# Substitutions in a nanobody against a putative pre-16S rRNA nuclease

The target is a putative pre-16S rRNA nuclease from an Actinomycetota bacterium, possibly a single domain of it.

Target sequence: MTTGLALVRKIALDIGSKRIGIAITDETNTLARPLTTIERSNVKTEAKMLTRIIKENEVDIIVAGMPVDLKGAKGVAAQNIEEYLEKLDKLTDTPIIRYDERFTTKIAEDFLRASGLKKGKRKKIIDEAAATIILQNYLEHAKKNQA

Starting nanobody: QVQLVESGGGPVEAGGSLRLSCAASGRDLSKYNIAWFRQAPGKEREFLSVLIKNGQVISIADSVKGRFTMSRDPAKITVYLQMNGLKPEDTAVYYCAANSSHVIWFDGDEDDYDDWGQGTQVTVSS

Backbone model:
């Protein structure tokens, strides 16, 4: 019987204009894995879906990838994500941690291009892979902080 | 909107310890993310660590990892920075800062924080 120690999980969001890729940690918060992709419609609908995921998986932290350039400047994509996060902040009590995702999407695209998958299937996998890379990097960074 | 006060600073010999406190006149701090920063003379302000609203410490600067620890009291009215193994390069003014949003940067960004204490001086002699 191993149910006496419930570990809370974390999720990561790769927030795009049309879709949000979602990754989740395992029960030990050691490894990230893809969870799902949400087609965007409006923030209230997405917040309800996230709330369900949070409750069902006992999520304590949302990690949101932030696309900044190599100079640290925020472009239109980063500004759009900030505005989205401000709205989401009003719809959830779960902490949202902004995390630098420079080149995460490109790394995932390059990896999957070598895989030979069809383009449409690749897009869904790329979104979930980017979220997974964000979350894995966060976990390893956070693990170093707990020495 | 919250008035933070740091305390517990002062002179200390190298290798010694200090515990800094951050409080707001007995107010419940669980509605805030609380961060510690420090600023040595002639240097930029340096992020040290943050304790988010749910009580977790999510980040700590490499320069102090293994030596400094954040915590919050059970009543959630005081946030602490325990500093062990102090070195002369730890000499600085130490600030606590608060923000009420659920959204913050992982690596600490002083622009995330709207409310700052006056600072407490820590001076480490060799």
């Amino acid at each position: 019987m191993t149910t006496g120690l419930a570990l809370v999980r974390k999720i990561a969001l790769d927030i795009g204009s049309k879709r949000i890729g979602i990754a989740i940690t395992d029960e030990t918060n050691t490894l990230a894995r893809p969870l799902t992709t949400i087609e965007r419609s409006n923030v209230k609908t997405e917040a309800k879906m996230l709330t369900r995921i949070i409750k069902e998986n006992e999520v304590d932290i949302i990690v949101a990838g932030m696309p900044v350039d190599l100079k640290g400047a925020k472009g239109v994509a980063a500004q759009n994500i900030e505005e989205y996060l401000e709205k989401l902040d009003k719809l959830t009590d779960t902490p949202i941690i902004r995390y630098d995702e420079r080149f995460t999407t490109k790394i995932a695209e390059d990896f999957l291009r070598a895989s030979g998958l069809k383009k449409g299937k690749r897009k869904k996998i790329i979104d979930e892979a980017a979220a997974t890379i964000i979350l894995q990097n966060y976990l390893e960074h956070a693990k170093k902080n707990q020495a | 909107q919250v008035q933070l006060v740091e305390s517990g600073g002062g002179p200390v010999e190298a290798g010694g310890s200090l515990r800094l406190s951050c409080a707001a006149s007995g107010r419940d701090l669980s509605k805030y993310n609380i961060a510690w920063f420090r600023q040595a003379p002639g240097k930029e302000r340096e992020f040290l660590s943050v304790l988010i609203k749910n009580g977790q410490v999510i980040s700590i600067a490499d320069s102090v990892k293994g030596r400094f620890t954040m915590s919050r009291d059970p009543a959630k009215i005081t946030v602490y920075l325990q500093m062990n193994g102090l070195k002369p390069e730890d000499t600085a003014v130490y600030y606590c800062a608060a923000n009420s949003s659920h959204v913050i940067w992982f690596d600490g960004d002083e622009d995330d924080y709207d409310d700052w204490g006056q600072g407490t001086q820590v001076t480490v002699s060799s």

The site centres on the target's strand from Ile96 to Asp100, flanked by loops and by helices bearing Asp89 and Tyr138. The binder reaches it mainly through its CDR2 and CDR3 loops. Numbering is sequential along each chain, with no antibody scheme.

All structures and binding outcomes here are predictions, with no experimental measurements behind them. Each mutant is made from, and compared with, the template: the best design so far.

## I104V

Q: Is I104V predicted to strengthen binding?

A: Yes, modelled binding strengthens, and this mutant becomes the template. In CDR3, valine keeps isoleucine's backbone hydrogen bonds to target Ile96 and Arg98 but stops touching Ile97, which binder Ile52 now meets. Binder His102 gains a hydrogen bond and Ile58 loses one, so the cause is unclear.

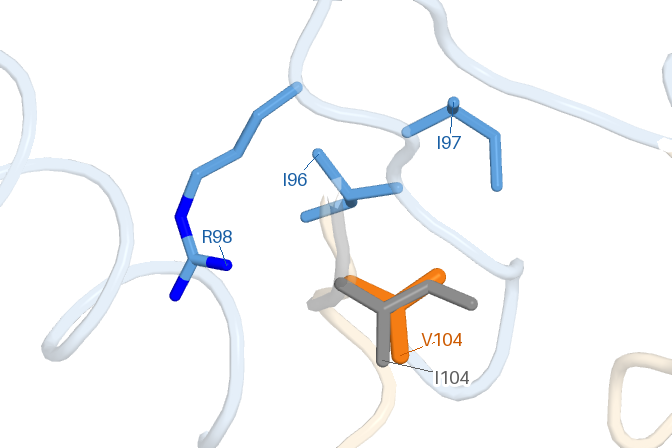
I104V beside target Ile96, Ile97 and Arg98, with the old side chain gray, the new orange and the target blue. Throughout, dashed lines are the polar contacts of just the one model drawn; only those that persist from model to model count as bonds in the text.

## S59Y, H102R, W105D, F106L

Q: Do S59Y, H102R, W105D and F106L improve computed binding?

A: No, it is far worse. No reliable binding arrangement emerges. In the template, Trp105 lies against target Met66, Lys74 and Arg98, and Phe106 against Ile97, Tyr99, Tyr138, His141 and Ala142. Removing both aromatics may be costly, but no substitution is isolated.

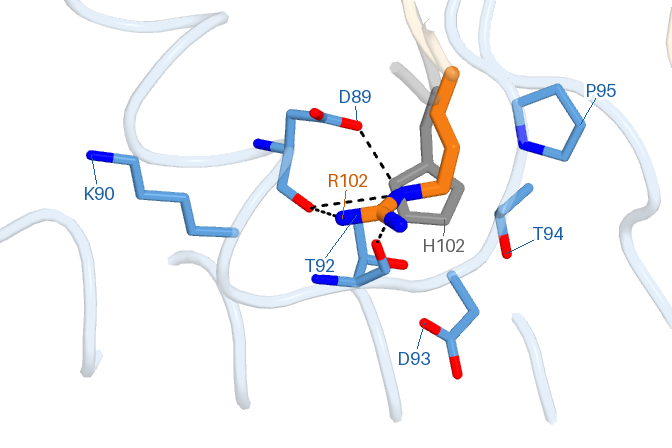
H102R near target Asp89, Thr92 and Asp93.

## V103S

Q: Compared with the template, does V103S have better predicted binding?

A: Yes, it improves, and Ser103 is carried forward. Valine touches target Leu85, Asp89, Ile96 and Arg98. Serine stays against Ile96 and hydrogen-bonds to Arg98 through both backbone and hydroxyl, which plausibly outweighs the lost packing.

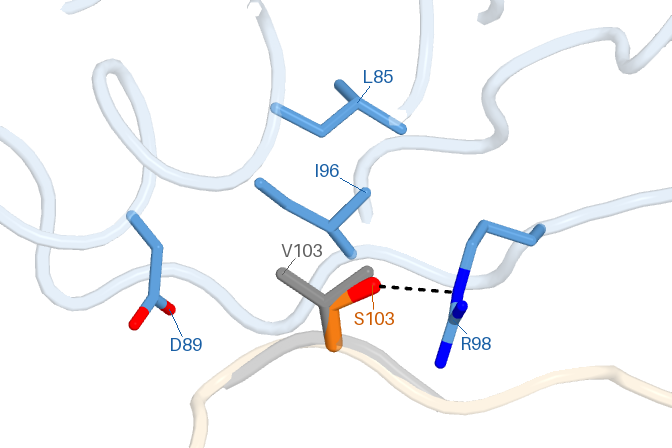
V103S with target Leu85, Asp89, Ile96 and Arg98.

## N54L

Q: Is N54L expected to strengthen binding?

A: No, predicted binding weakens. In CDR2, Asn54 hydrogen-bonds to the backbone of target Asp60 and rests on Pro95. Leucine merely leans on Asp60, probably a poor partner for a hydrophobic side chain.

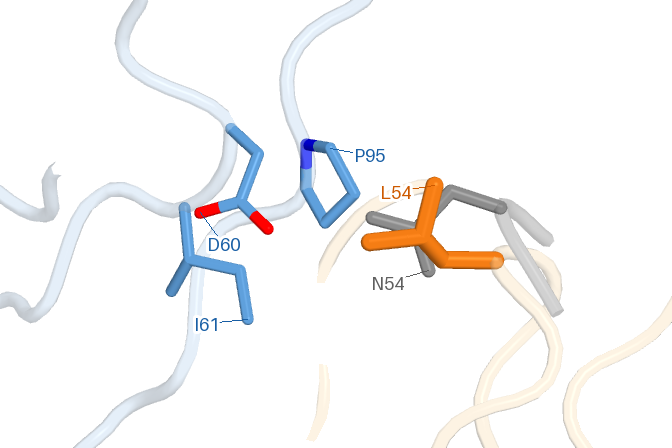
N54L near target Asp60 and Pro95.

## I52V

Q: Does I52V make the nanobody bind better in the model?

A: No, modelled binding stays about the same, so Ile52 remains. The shorter valine keeps target Pro95 but loses Ile61 and Ile97. Binder Gln56 now touches Ile61, perhaps compensating.

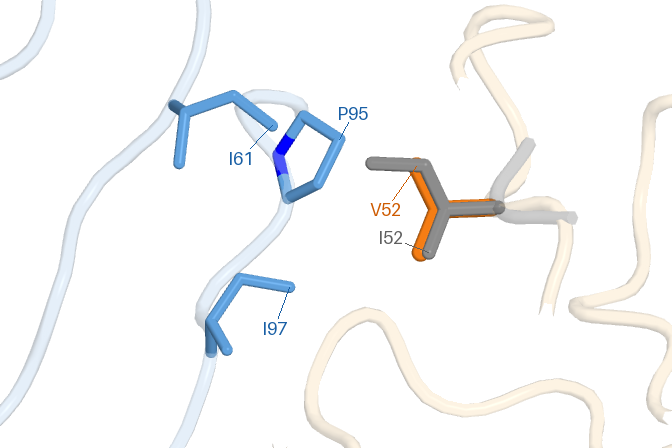
I52V with target Ile61, Pro95 and Ile97.

## F106W

Q: Does the F106W version improve on the template's predicted binding?

A: No, it is on a par, and Phe106 stays. Tryptophan keeps the backbone pairing with target Arg98 and the packing against Ile97, Tyr99, Tyr138 and His141, exchanging Ala142 for Asn145. This largely aromatic patch seems to accept either ring.

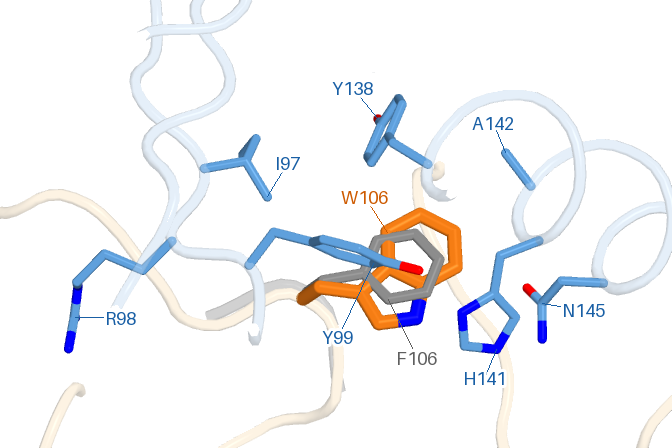
F106W among target Ile97, Tyr99, Tyr138 and His141.

## I58V, S59K, F106L, D112T

Q: Do I58V, S59K, F106L and D112T strengthen predicted binding?

A: No, it weakens. Thr112 cannot make aspartate's salt bridge to target Arg98, and Leu106 loses Ala142. Val58 and Lys59 both gain contact with His141, apparently too little to compensate, though individual effects cannot be separated.

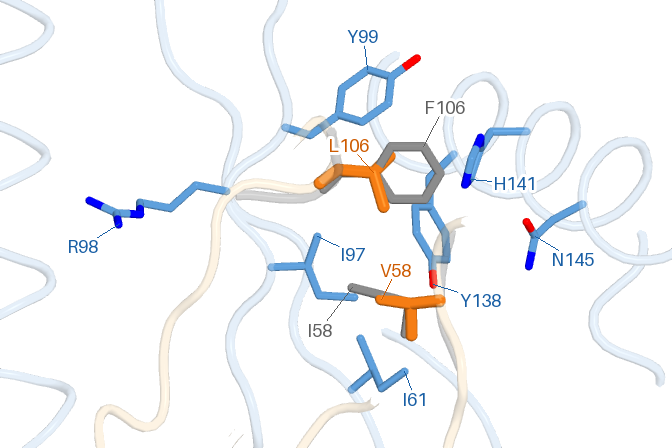
F106L and I58V near target Ile97, Tyr138 and His141.

## N54G, V57T, F106L, D112Q

Q: Do N54G, V57T, F106L and D112Q raise modelled binding?

A: No, it falls sharply. Gly54 lets go of target Asp60 and Pro95, Leu106 loses Ala142, and neutral Gln112 only grazes Arg98. Position 57 makes no lasting contact either way. The losses may add up across both loops.

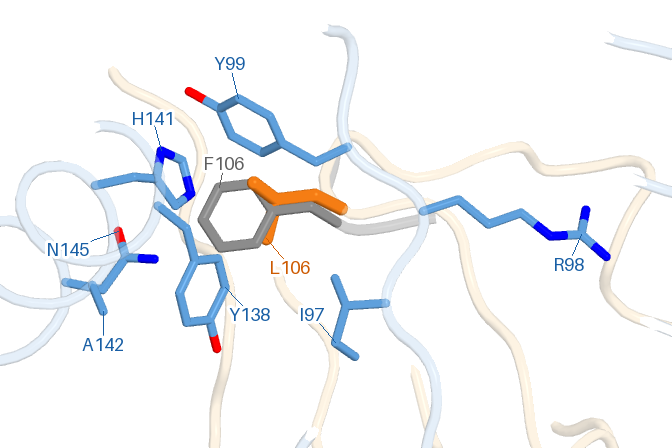
F106L with target Ile97, Tyr99, Tyr138 and His141.

## V57M

Q: Against the template, is computed binding better with V57M?

A: No, it is comparable, so Val57 stays. Valine has no stable partner, whereas methionine's backbone hydrogen-bonds to target Gln146. Binder Asn54 meanwhile loses its bond to Asp60, possibly an even trade.

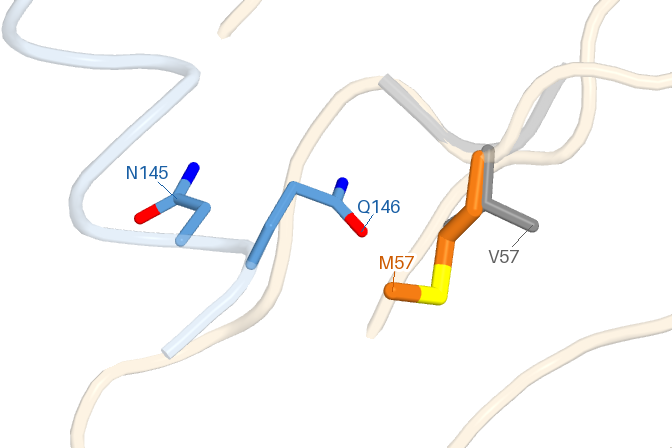
V57M near target Asn145 and Gln146.

## S101P

Q: Is S101P predicted to tighten binding?

A: No, predicted binding is far weaker. Both residues only brush target Asp89, and binder Ser103 even gains a backbone hydrogen bond to it, so contacts do not explain the drop. Proline restricts the backbone and lacks an amide hydrogen, which might strain CDR3.

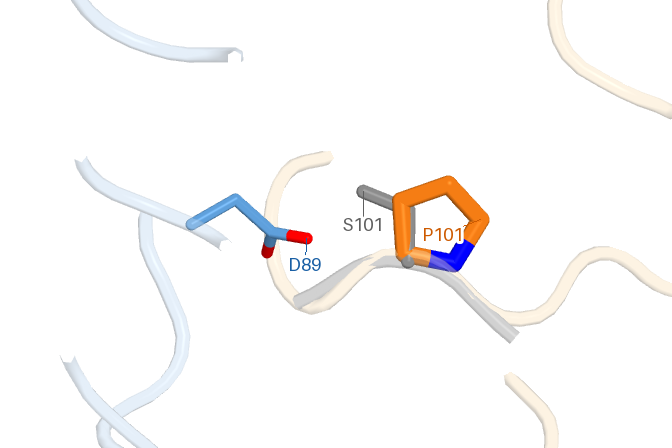
S101P beside target Asp89.

## K31L, N99S, H102N, D107N

Q: Do K31L, N99S, H102N and D107N give better modelled binding?

A: Yes, it goes up, and all four enter the template. Asn102 keeps histidine's backbone bonds to target Asp89 and Ile96, loses contact with Asp93, and hydrogen-bonds to the backbones of Thr92 and Thr94. An amide suits such polar backbone groups. Positions 31 and 99 make no lasting contact and 107 only skims His141, but they could influence loop shape, so the credit remains unassigned.

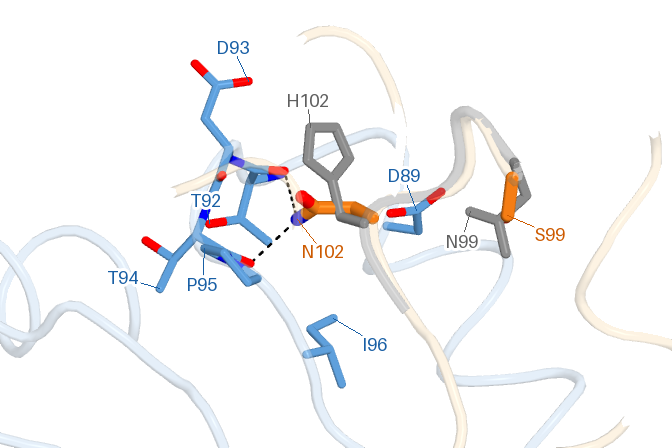
H102N and N99S, with target Asp89, Thr92, Thr94 and Ile96.

## I58F

Q: Does I58F improve on the template's computed binding?

A: No, it declines. Isoleucine touches target Ile97, while phenylalanine also reaches Ile61 and Tyr138. The added contact does not account for the decline; the ring may crowd this part of the interface.

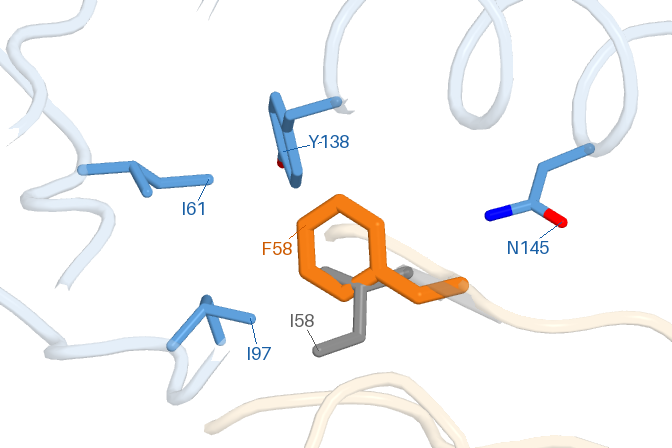
I58F among target Ile61, Ile97 and Tyr138.

## Q56Y, S59Y, S103V, V104D

Q: Are Q56Y, S59Y, S103V and V104D expected to strengthen binding?

A: No, predicted binding is much weaker. The model cannot place this mutant with confidence. The substitutions remove the glutamine and serine side chains that hydrogen-bond to target Asp60 and Arg98, and put a charge where CDR3 pairs with the strand near hydrophobic Ile97. Any of these could contribute.

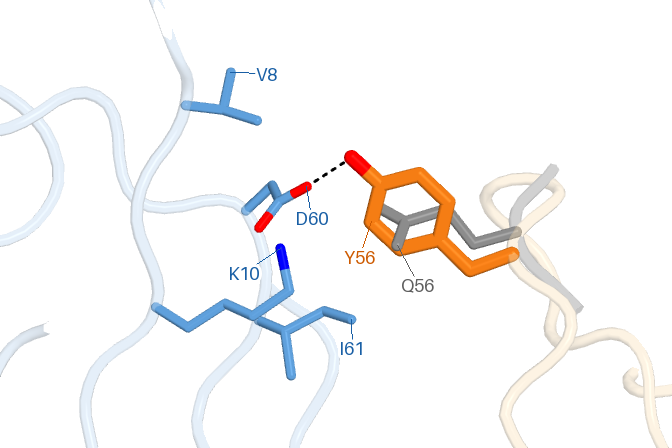
Q56Y near target Lys10, Asp60 and Ile61.

## N54D, N102M, F106P, D109E

Q: Do N54D, N102M, F106P and D109E lift computed binding?

A: No, it drops steeply. With no dependable complex, causes are conjecture. Pro106 has neither an aromatic ring nor an amide hydrogen for pairing with target Arg98, Met102 lacks asparagine's polar tip, and Asp54 could repel target Asp60. Glu109 retains the charge that pairs with Lys74 in the template.

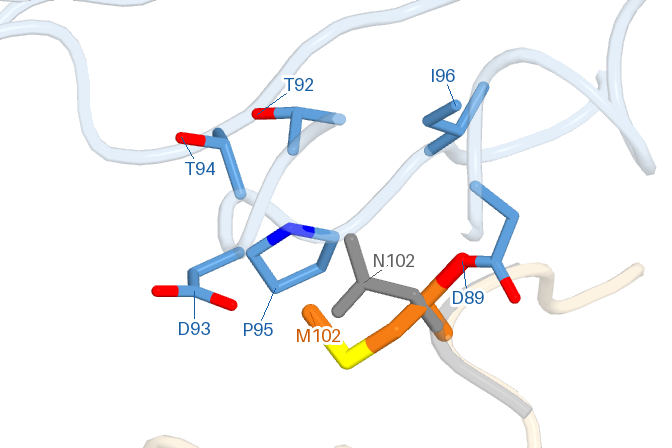
N102M near target Asp89, Thr92 and Thr94.

## S103L

Q: Is the S103L version predicted to bind better than the template?

A: No, modelled binding is on a par, and Ser103 stays. Leucine gives up the hydroxyl bond but lies against target Leu85, Glu86, Asp89, Ile96 and Arg98. Like serine, and unlike the earlier valine, it makes a backbone hydrogen bond to Arg98, which may matter more than polarity.

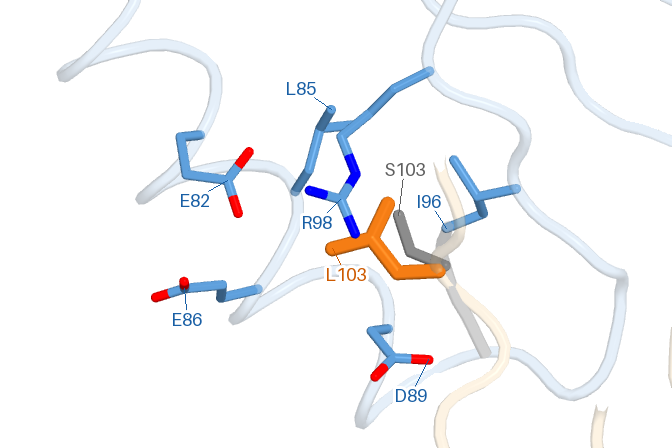
S103L with target Leu85, Glu86, Asp89, Ile96 and Arg98.

## N102Q, W105Q, F106S, D112E

Q: Do N102Q, W105Q, F106S and D112E strengthen modelled binding?

A: No, it weakens greatly. Gln105 loses target Met66 and Lys74 while bonding to Asp100, and Ser106 loses Ile97, Tyr138, His141 and Ala142. Gln102 trades its bonds to Asp89 and Thr94 for one to Asp93, and Glu112 keeps the Arg98 salt bridge. Lost aromatic packing is a likely contributor.

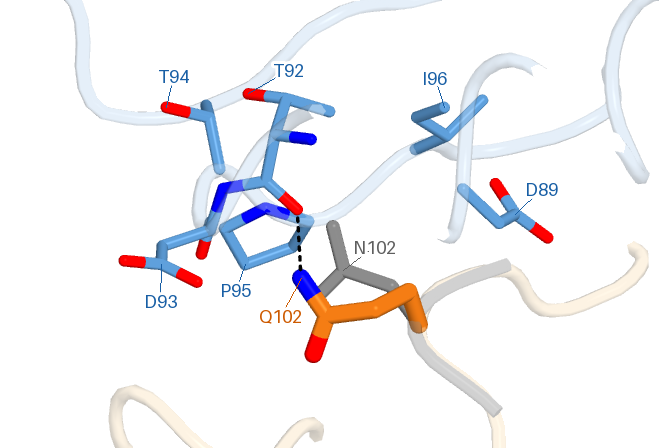
N102Q near target Asp89, Thr92, Asp93 and Thr94.

## F106T

Q: Does F106T make the nanobody bind better, as computed?

A: No, predicted binding is far worse. Threonine keeps target Ile97, Tyr99 and the Arg98 pairing, even adding a hydrogen bond, but no longer reaches Tyr138, His141 or Ala142. Binder Asn54 also slips off Pro95. This lone substitution suggests that a bulky side chain must bridge strand and helix.

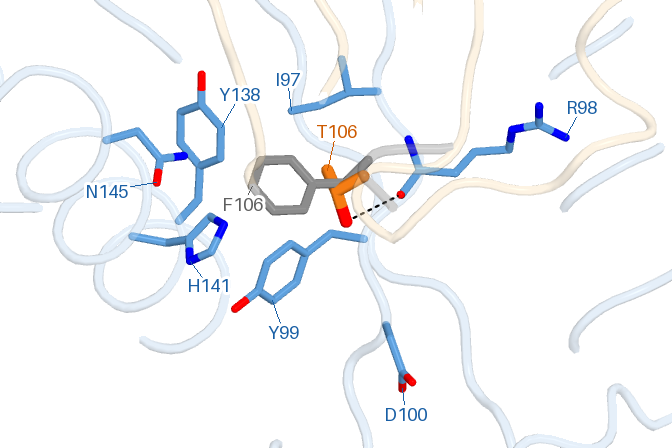
F106T with target Ile97, Arg98, Tyr99, Tyr138 and His141.

## S101R

Q: Compared with the template, does S101R improve predicted binding?

A: No, it is about level, so Ser101 stays. Where serine grazes target Asp89, arginine forms a salt bridge. However, it also approaches the like-charged target Arg98, and binder Ser103 loses its side-chain bond there, perhaps cancelling the gain.

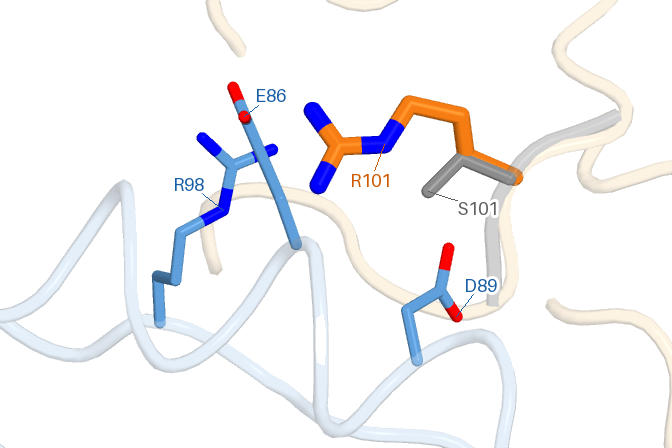
S101R with target Glu86, Asp89 and Arg98.

## What this target wants from a binder

The best design carries K31L, N99S, H102N, V103S, I104V and D107N. It has a confidently modelled interface and is predicted to bind far better than the start.

Final sequence: QVQLVESGGGPVEAGGSLRLSCAASGRDLSLYNIAWFRQAPGKEREFLSVLIKNGQVISIADSVKGRFTMSRDPAKITVYLQMNGLKPEDTAVYYCAASSSNSVWFNGDEDDYDDWGQGTQVTVSS

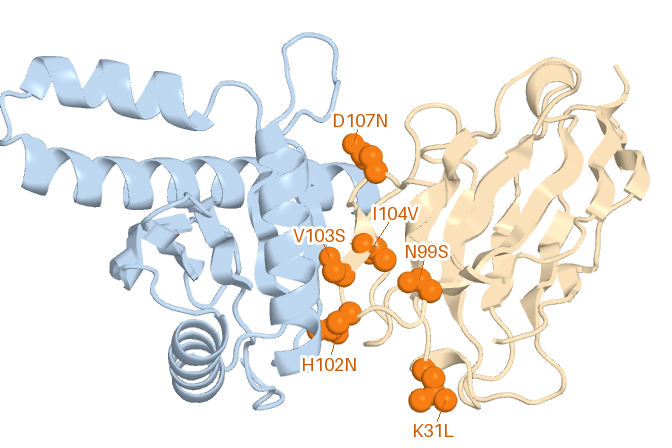
The whole final complex, with the target pale blue, the binder pale orange and side chains that differ from the start as orange spheres.

The predictions favor a CDR3 whose backbone at 102, 104 and 106 pairs with target Ile96 and Arg98. Binder position 106 wants a large aromatic, phenylalanine or tryptophan, against Ile97, Tyr99, Tyr138 and His141. Valine is preferred to isoleucine at 104, and serine or leucine to valine at 103. Asn102, Trp105 and the salt bridges from Asp109 to target Lys74 and Asp112 to target Arg98 look worth keeping, though none is tested alone.

In CDR2, the predictions favor isoleucine or valine at 52 and asparagine at 54, all against target Pro95, with Ile58 on Ile97. They argue against proline at 101, a small polar residue at 106, leucine at 54 and phenylalanine at 58.